# Editing an antibody Fv against toxin ParE1/3/4

The starting design is an antibody Fv that sits mainly against a helical stretch of the bacterial toxin ParE1/3/4.

Target: MIDKYKITIPSVVKQDIEEIILYYQKDRNDYARQVYDRLVFRIQTLETFPEKGRIVPELQKNNIIGIREVVESYWRIIYRIENDSVIILAVIDGRRNLDDILIRKLKRKFA

Starting design: VH: EVKLEESGGGLVQPGGSMKLSCATSGFDLSTSRIDWVRQSPEKGLEWVAEIRRKFLDYATYYAESVKGRFTISRDDSKRRVYLQMNTLRAEDTGIYYCTGLDSELYVLAYWGQGTLVTVSA VL: DVVMTQTPLSLPVSLGNQASISCRSSQSLVDPSDNTLLHWYLQKPGQSPKLLIYKASNRYSGVPDRFSGSGSGTDFTLKISRVEAEDLGVYFCSQSLQLPYTFGSGTKLEIK

Modelled complex:
């Protein structure tokens, strides 16, 4: 039984977060600052009981299994569990049309 | 149970220095944001400083009235946050609270009992 | 800076009666996620502030349901439906939309 998982955030995922932050920094710097803090917190909660995130349904339909998500506001944090580690795969805006964007992001480093 | 406990206040002359400490327990400080808020009869409750978690490179923010004179810092291994106050002025007199974020609700929910700082000639 | 204006500054009330406290902000407190970043605190004599209501209308854990918050944009109200002796103290509104976080000057709820 694993009490605390190691969180891995690849550089492409750090760039996903940075793109979100830069979008708001133009007009809403204080909001951008809070969003960054909220996303980081939500990712860090995956250190314990990472099975709490639901299986991403649109990925199951494309024969991509074992990919989970947790949600912060309207952002989806996409990840997988690998042994004693949680690998963050993407951070995306859940209000946008996601099918092509999500699959493209998942093929970046891990394809 | 979340606890925040301030210490280090007291009497100090204008121009002097003082370092406040906040001992934390009941939550994982390394994933949390801490703010200092002060209270005086003249100005009421006044936000002073904020320090972010390690993942955000311990980013710090200061009220304009204290910028350049106060430094917020933290030692997550000791579960402590500090406020170094230099070049103290009479208007810095007040009760200083260490405050913690309820990260799920994203609101300052946890307040210590406060420590009194008196800046008087 | 966002200015927070509370009225009244002093509110004498008979036990069992309703109390109503107003808070107005100098700008909208609604963020792009549609959260209203207005909070209410109670400070009893000799104590630190305690969170009562967060995000305009949500009661914090352990807060009795006789406390309710309402409003949006710039105009906010805290109501206490039946004031009890333990409710006496100073009530503060605050905003967390932007730095510096700011607080109202307080409303002292006291026995009439």
């Amino acid at each position: 039984m694993i009490d605390k998982y190691k969180i891995t955030i690849p550089s492409v995922v750090k760039q996903d977060i940075e793109e979100i932050i830069l979008y708001y920094q133009k007009d809403r710097n204080d909001y951008a600052r809070q969003v960054y803090d909220r996303l980081v917190f939500r990712i860090q909660t995956l250190e314990t009981f990472p099975e709490k995130g639901r299986i991403v349904p649109e990925l199951q339909k494309n024969n991509i299994i074992g990919i989970r998500e947790v949600v912060e506001s309207y952002w989806r944090i996409i990840y997988r569990i690998e042994n004693d580690s949680v690998i963050i795969l993407a951070v995306i805006d859940g209000r946008r049309n996601l099918d092509d964007i999500l699959i493209r992001k998942l093929k970046r480093k891990f394809a | 149970e979340v606890k925040l406990e301030e210490s280090g206040g007291g009497l100090v002359q204008p121009g002097g220095s003082m370092k406040l400490s906040c001992a934390t327990s009941g939550f994982d400080l390394s994933t949390s944001r801490i703010d200092w808020v002060r209270q005086s009869p003249e100005k009421g409750l006044e936000w002073v400083a904020e320090i972010r978690r390690k993942f955000l490179d311990y980013a710090t923010y200061y009220a304009e009235s204290v910028k350049g004179r106060f430094t917020i810092s933290r030692d997550d291994s000791k579960r402590r946050v500090y406020l170094q106050m230099n070049t103290l002025r009479a208007e810095d007199t007040g009760i200083y609270y260490c405050t913690g974020l309820d990260s799920e609700l994203y609101v300052l929910a946890y307040w210590g009992q406060g420590t009194l700082v008196t800046v008087s000639a | 800076d966002v200015v927070m204006t509370q009225t009244p500054l002093s509110l004498p009330v008979s036990l069992g009666n309703q109390a109503s406290i107003s808070c107005r902000s100098s700008q909208s407190l609604v963020d792009p996620s549609d959260n209203t970043l207005l909070h209410w605190y109670l400070q009893k004599p000799g104590q630190s502030p305690k969170l009562l209501i967060y995000k305009a209308s949500n009661r914090y854990s352990g807060v009795p349901d006789r406390f309710s918050g309402s409003g949006s944009g710039t105009d906010f109200t805290l109501k206490i439906s039946r004031v009890e002796a333990e409710d006496l103290g100073v009530y503060f509104c605050s905003q967390s939309l932007q730095l510096p976080y700011t607080f109202g000057s307080g409303t002292k709820l006291e026995i009439k």

HC and LC mark the binder's heavy and light chain residues, numbered sequentially along each chain; unprefixed residues are the target's. The heavy chain covers the helix from R33 to Q44, while the light chain meets R28 to Q34 and the loop holding S73 and Y74.

All structures and binding outcomes here are computed, not measured. Each mutant is made from and compared with the baseline, the best design so far.

## CDR-H2 and the light-chain loops

Problem: True or false: HC R53->K is predicted to outperform the baseline in binding.

Solution: True, and the edit is carried forward. In CDR-H2, lysine keeps arginine's hydrogen bond to Q44 but gives up F41 packing and a salt bridge to D37. HC R52 now pairs with D37, which may compensate.

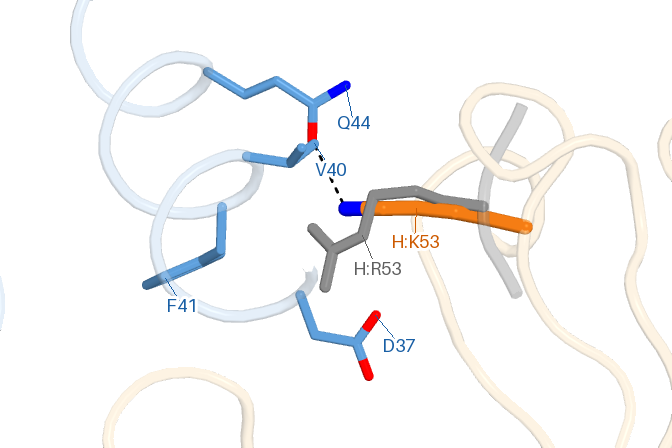
HC R53->K near D37, F41 and Q44, with the old side chain gray, the new one orange and target residues blue. Only one of the repeated predictions is pictured each time, with dashes for its possible hydrogen bonds; the text goes by what most predictions agree on, which may be fewer bonds.

Problem: Consider LC S96->R. Does it raise, lower or preserve predicted binding?

Solution: It lowers it sharply. The CDR-L3 serine makes a backbone hydrogen bond with Q34, whereas the mutant cannot be placed reliably on the target. Arginine may be too bulky here.

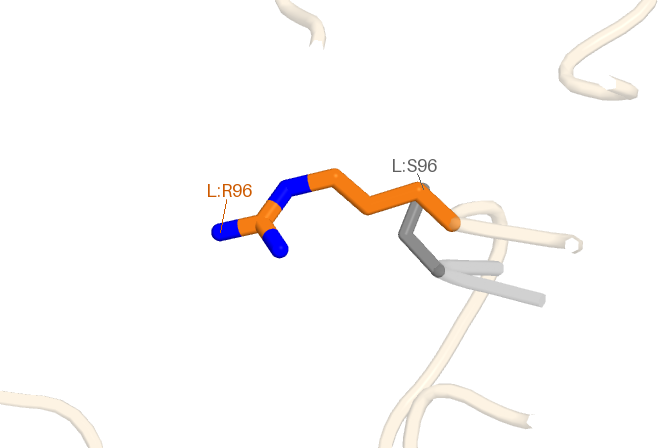
LC S96->R, with no target residue close enough to draw.

Problem: Label HC R52->N/LC S33->V as gain, loss or neutral for binding.

Solution: A predicted gain, and both edits join the baseline. HC R52 bridges to D37 and bonds to the backbone of target R33, but brings like charges together; asparagine hydrogen-bonds to D37 without that repulsion. In CDR-L1, valine trades serine's hydrogen bonds to Y31, S73 and Y74 for packing against S73, Y74 and W75. Either edit, or both, could be responsible.

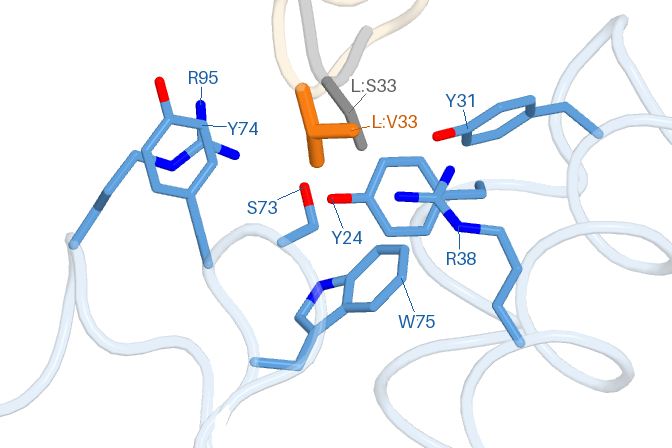
LC S33->V among Y31, S73, Y74 and W75.

## CDR-H1 and the light-chain edge

Problem: What is the expected effect of HC R33->K on binding?

Solution: It is expected to diminish binding greatly. In CDR-H1, both side chains form a salt bridge with D37 and lie near target R33, so the contacts do not explain the loss.

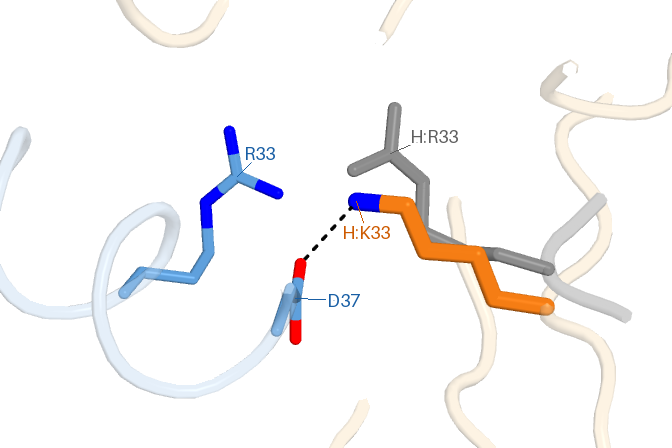
HC R33->K beside target R33 and D37.

Problem: True or false: LC L97->D is predicted to bind better than the baseline.

Solution: True, and the edit is kept. The CDR-L3 leucine merely rests against R28. Aspartate forms a salt bridge with it, plus backbone hydrogen bonds to R28 and Q34. Matching the arginine's charge plausibly outweighs the lost contact between HC L56 and D37.

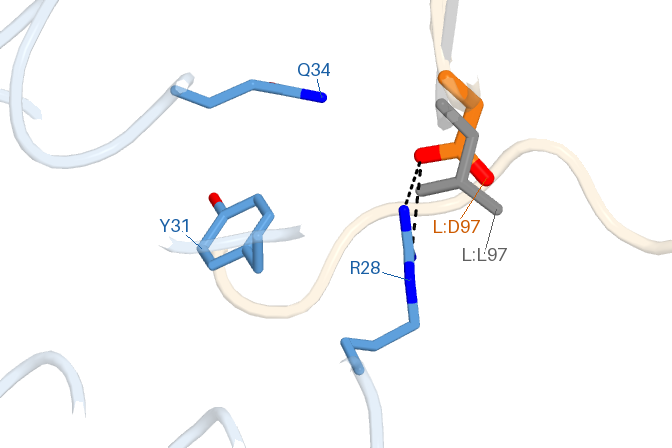
LC L97->D with R28, Y31 and Q34.

Problem: Consider LC N35->Q/LC Q98->G. Does predicted binding rise, fall or hold?

Solution: It falls. The longer LC Q35 hydrogen-bonds to R38, which asparagine only grazes, and LC 98 stays marginal to R28 and D30. However, LC D31 loses its hydrogen bond to Y31, and LC P32 loses R28 and R95. That disturbance of CDR-L1 may be the cost, though neither edit is tested alone.

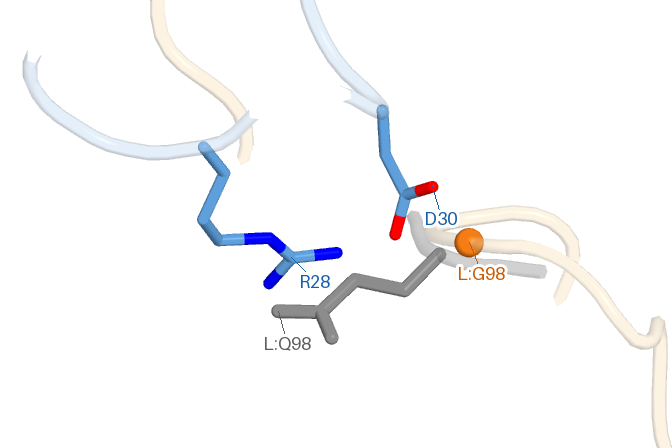
LC Q98->G near R28 and D30.

## CDR-H1 and CDR-H3 on the helix

Problem: Label HC R33->Y as gain, loss or neutral.

Solution: A large predicted loss. No dependable bound structure emerges. Tyrosine cannot supply arginine's salt bridge to D37, but since lysine also fares badly, arginine's shape probably matters along with its charge.

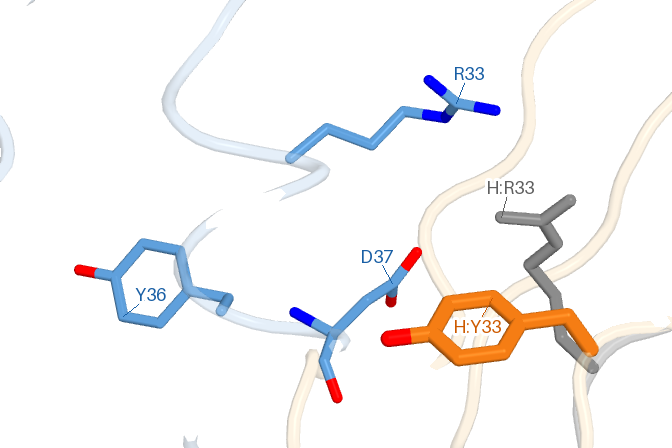
HC R33->Y laid onto the baseline pose, near target R33, Y36 and D37.

Problem: How is HC Y106->L expected to affect binding?

Solution: Binding is expected to weaken greatly. This CDR-H3 tyrosine lies against Q34, D37 and R38 and hydrogen-bonds to D37. With leucine the binder's placement is uncertain, perhaps because both ring and hydroxyl are gone.

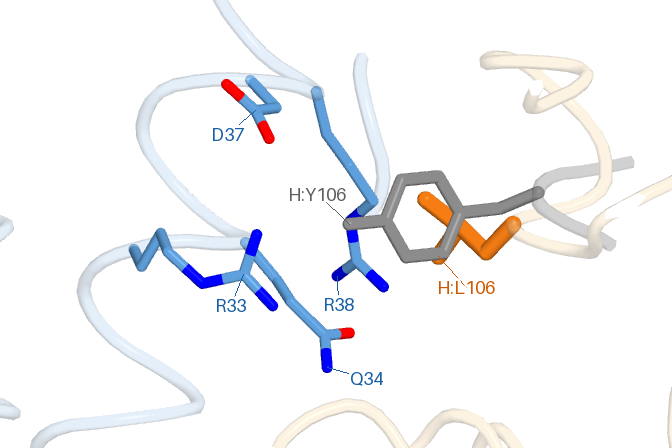
HC Y106->L with target R33, Q34, D37 and R38.

Problem: True or false: HC S103->P is predicted to outperform the baseline.

Solution: False, the two roughly tie, and serine stays. Both residues lean on F41 from CDR-H3, suggesting that the hydroxyl adds little.

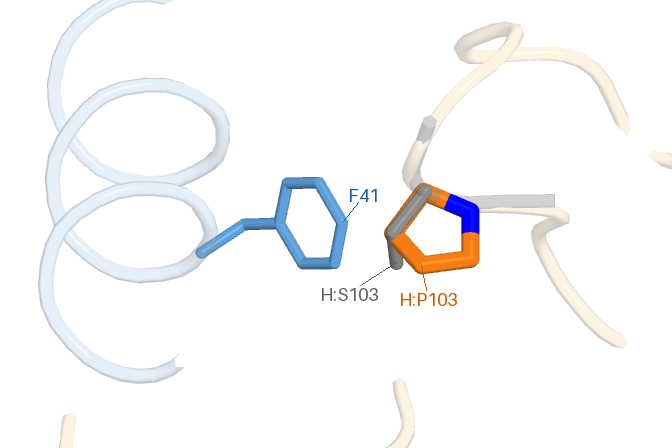
HC S103->P beside F41.

Problem: Consider HC R33->N/HC S103->D. Does it raise, lower or preserve predicted binding?

Solution: It lowers it steeply. The binder adopts a different pose: instead of contacts with D37 and F41, HC N33 meets K107 and HC D103 skims K107 and K109. Losing arginine is a likely cause, given its other replacements, but aspartate may contribute.

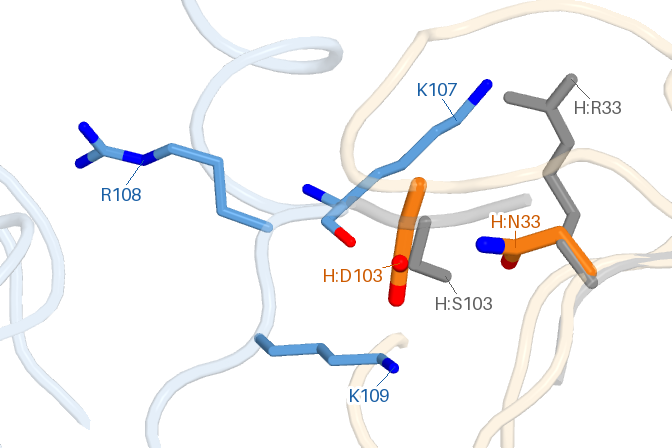
HC R33->N/HC S103->D near K107, R108 and K109, with the old binder laid onto the new pose.

Problem: Is HC Y106->H a gain, a loss or neutral?

Solution: A large predicted loss. Histidine still packs against Q34 and R38 and hydrogen-bonds to Q34 and D37, but no longer packs against D37. Some contacts appear elsewhere, while HC K53 loses Q44, LC P32 loses R28 and LC D34 loses Y74. Tyrosine's larger ring may seat the whole interface better.

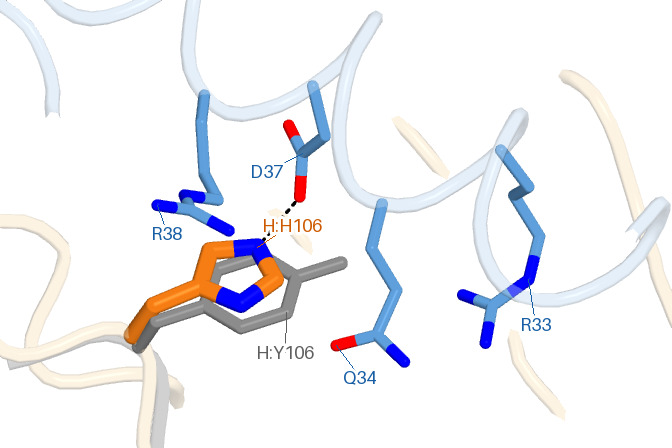
HC Y106->H with target R33, Q34, D37 and R38.

## Around Y36, V40, F41 and Q44

Problem: What effect on binding is expected from HC L56->G?

Solution: A large drop is expected. The CDR-H2 leucine covers Y36 and V40, while glycine hardly reaches Y36. HC Y106 also loses its hold on D37, and HC K53 its bond to Q44, so emptying this hydrophobic patch seems to unsettle other contacts.

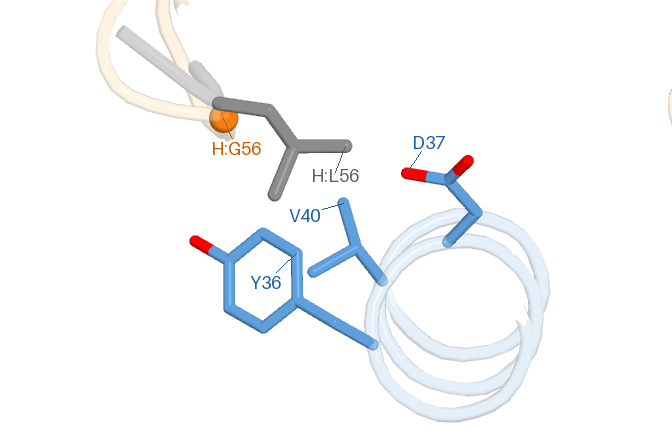
HC L56->G near Y36, D37 and V40.

Problem: True or false: HC L56->N is predicted to bind better than the baseline.

Solution: False, it falls far short. Asparagine keeps Y36 and adds a hydrogen bond to D37, but loses V40; HC K53 and LC P32 shed contacts too. A polar bond apparently cannot replace leucine's nonpolar packing.

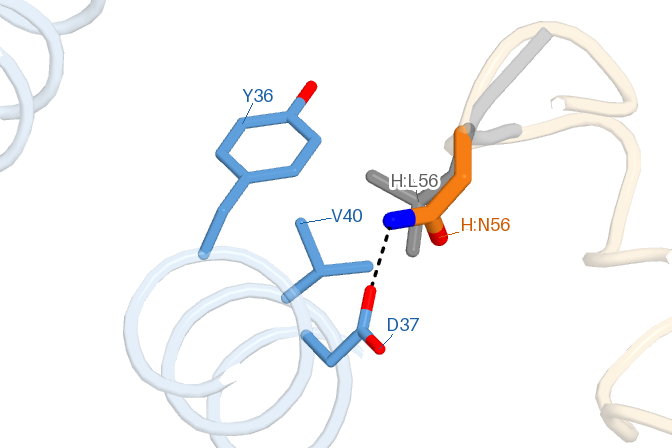
HC L56->N near Y36, D37 and V40.

Problem: Consider HC S103->N. Does predicted binding rise, fall or hold?

Solution: It roughly holds, and the baseline is unchanged. Asparagine touches F41 as serine and proline do, suggesting a tolerant position.

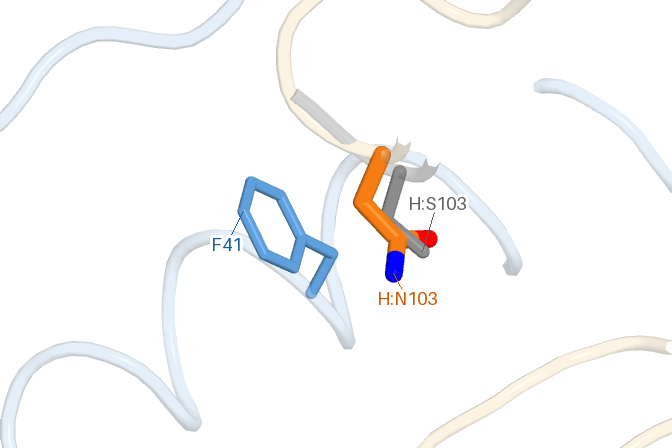
HC S103->N beside F41.

Problem: Label HC L56->R/LC V33->A as gain, loss or neutral.

Solution: A predicted loss. Arginine retains leucine's packing with Y36 and V40 and adds a salt bridge to D37. Alanine gives up valine's packing against S73, Y74 and W75, and neighbouring LC D31 and LC P32 lose contacts. This points toward alanine, although the edits are not tested separately.

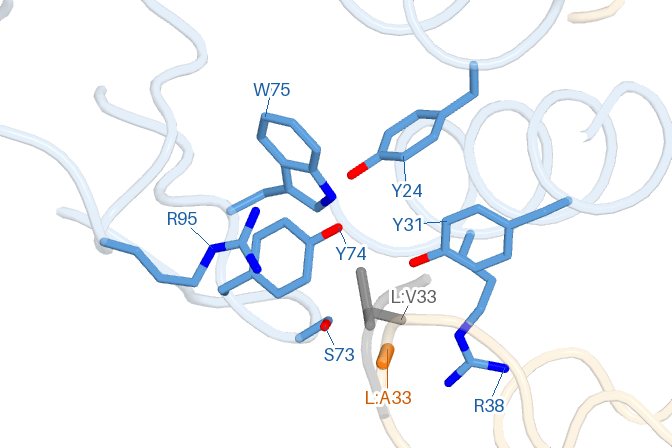
LC V33->A among Y31, S73, Y74 and W75.

Problem: What is the expected effect of HC T31->N?

Solution: Essentially none is expected, so threonine stays. Asparagine turns a glancing CDR-H1 contact with Q44 into a hydrogen bond, which may merely replace bonds to water.

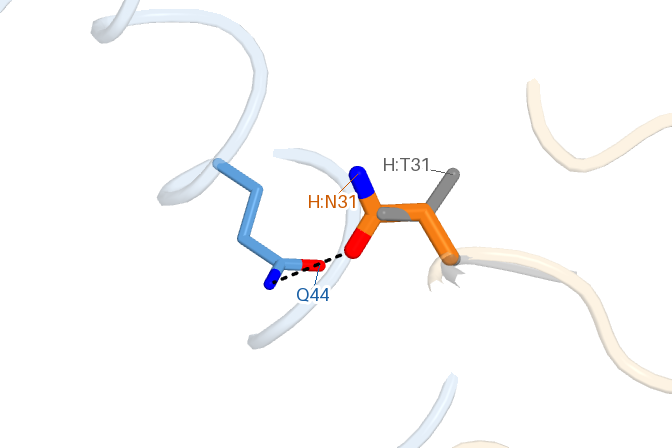
HC T31->N beside Q44.

## The whole interface

The best design overall carries HC R52->N/HC R53->K/LC S33->V/LC L97->D. It is predicted to bind far better than the start, with a confidently modelled interface.

Final design: VH: EVKLEESGGGLVQPGGSMKLSCATSGFDLSTSRIDWVRQSPEKGLEWVAEINKKFLDYATYYAESVKGRFTISRDDSKRRVYLQMNTLRAEDTGIYYCTGLDSELYVLAYWGQGTLVTVSA VL: DVVMTQTPLSLPVSLGNQASISCRSSQSLVDPVDNTLLHWYLQKPGQSPKLLIYKASNRYSGVPDRFSGSGSGTDFTLKISRVEAEDLGVYFCSQSDQLPYTFGSGTKLEIK

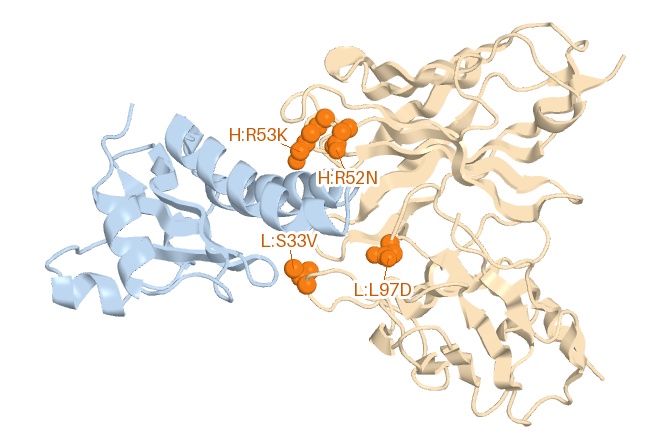
The final complex, with the target pale blue, the binder pale orange and side chains that differ from the start as orange spheres.

On the helix, the predictions favor arginine at HC 33 and tyrosine at HC 106, both engaging D37, and a side chain such as leucine at HC 56 that covers both Y36 and V40. Lysine at HC 53 suits Q44, and aspartate at LC 97 complements R28. Neutral asparagine at HC 52 and nonpolar valine at LC 33, against S73 to W75, are favored as a pair. HC 103 tolerates proline or asparagine, and HC 31 asparagine, without benefit.

The predictions argue against replacing HC R33 or HC Y106, even with similar residues, putting glycine or a short polar side chain at HC 56, or placing arginine at LC 96. They also disfavor gaining a polar contact at the expense of existing packing on the helix or around CDR-L1.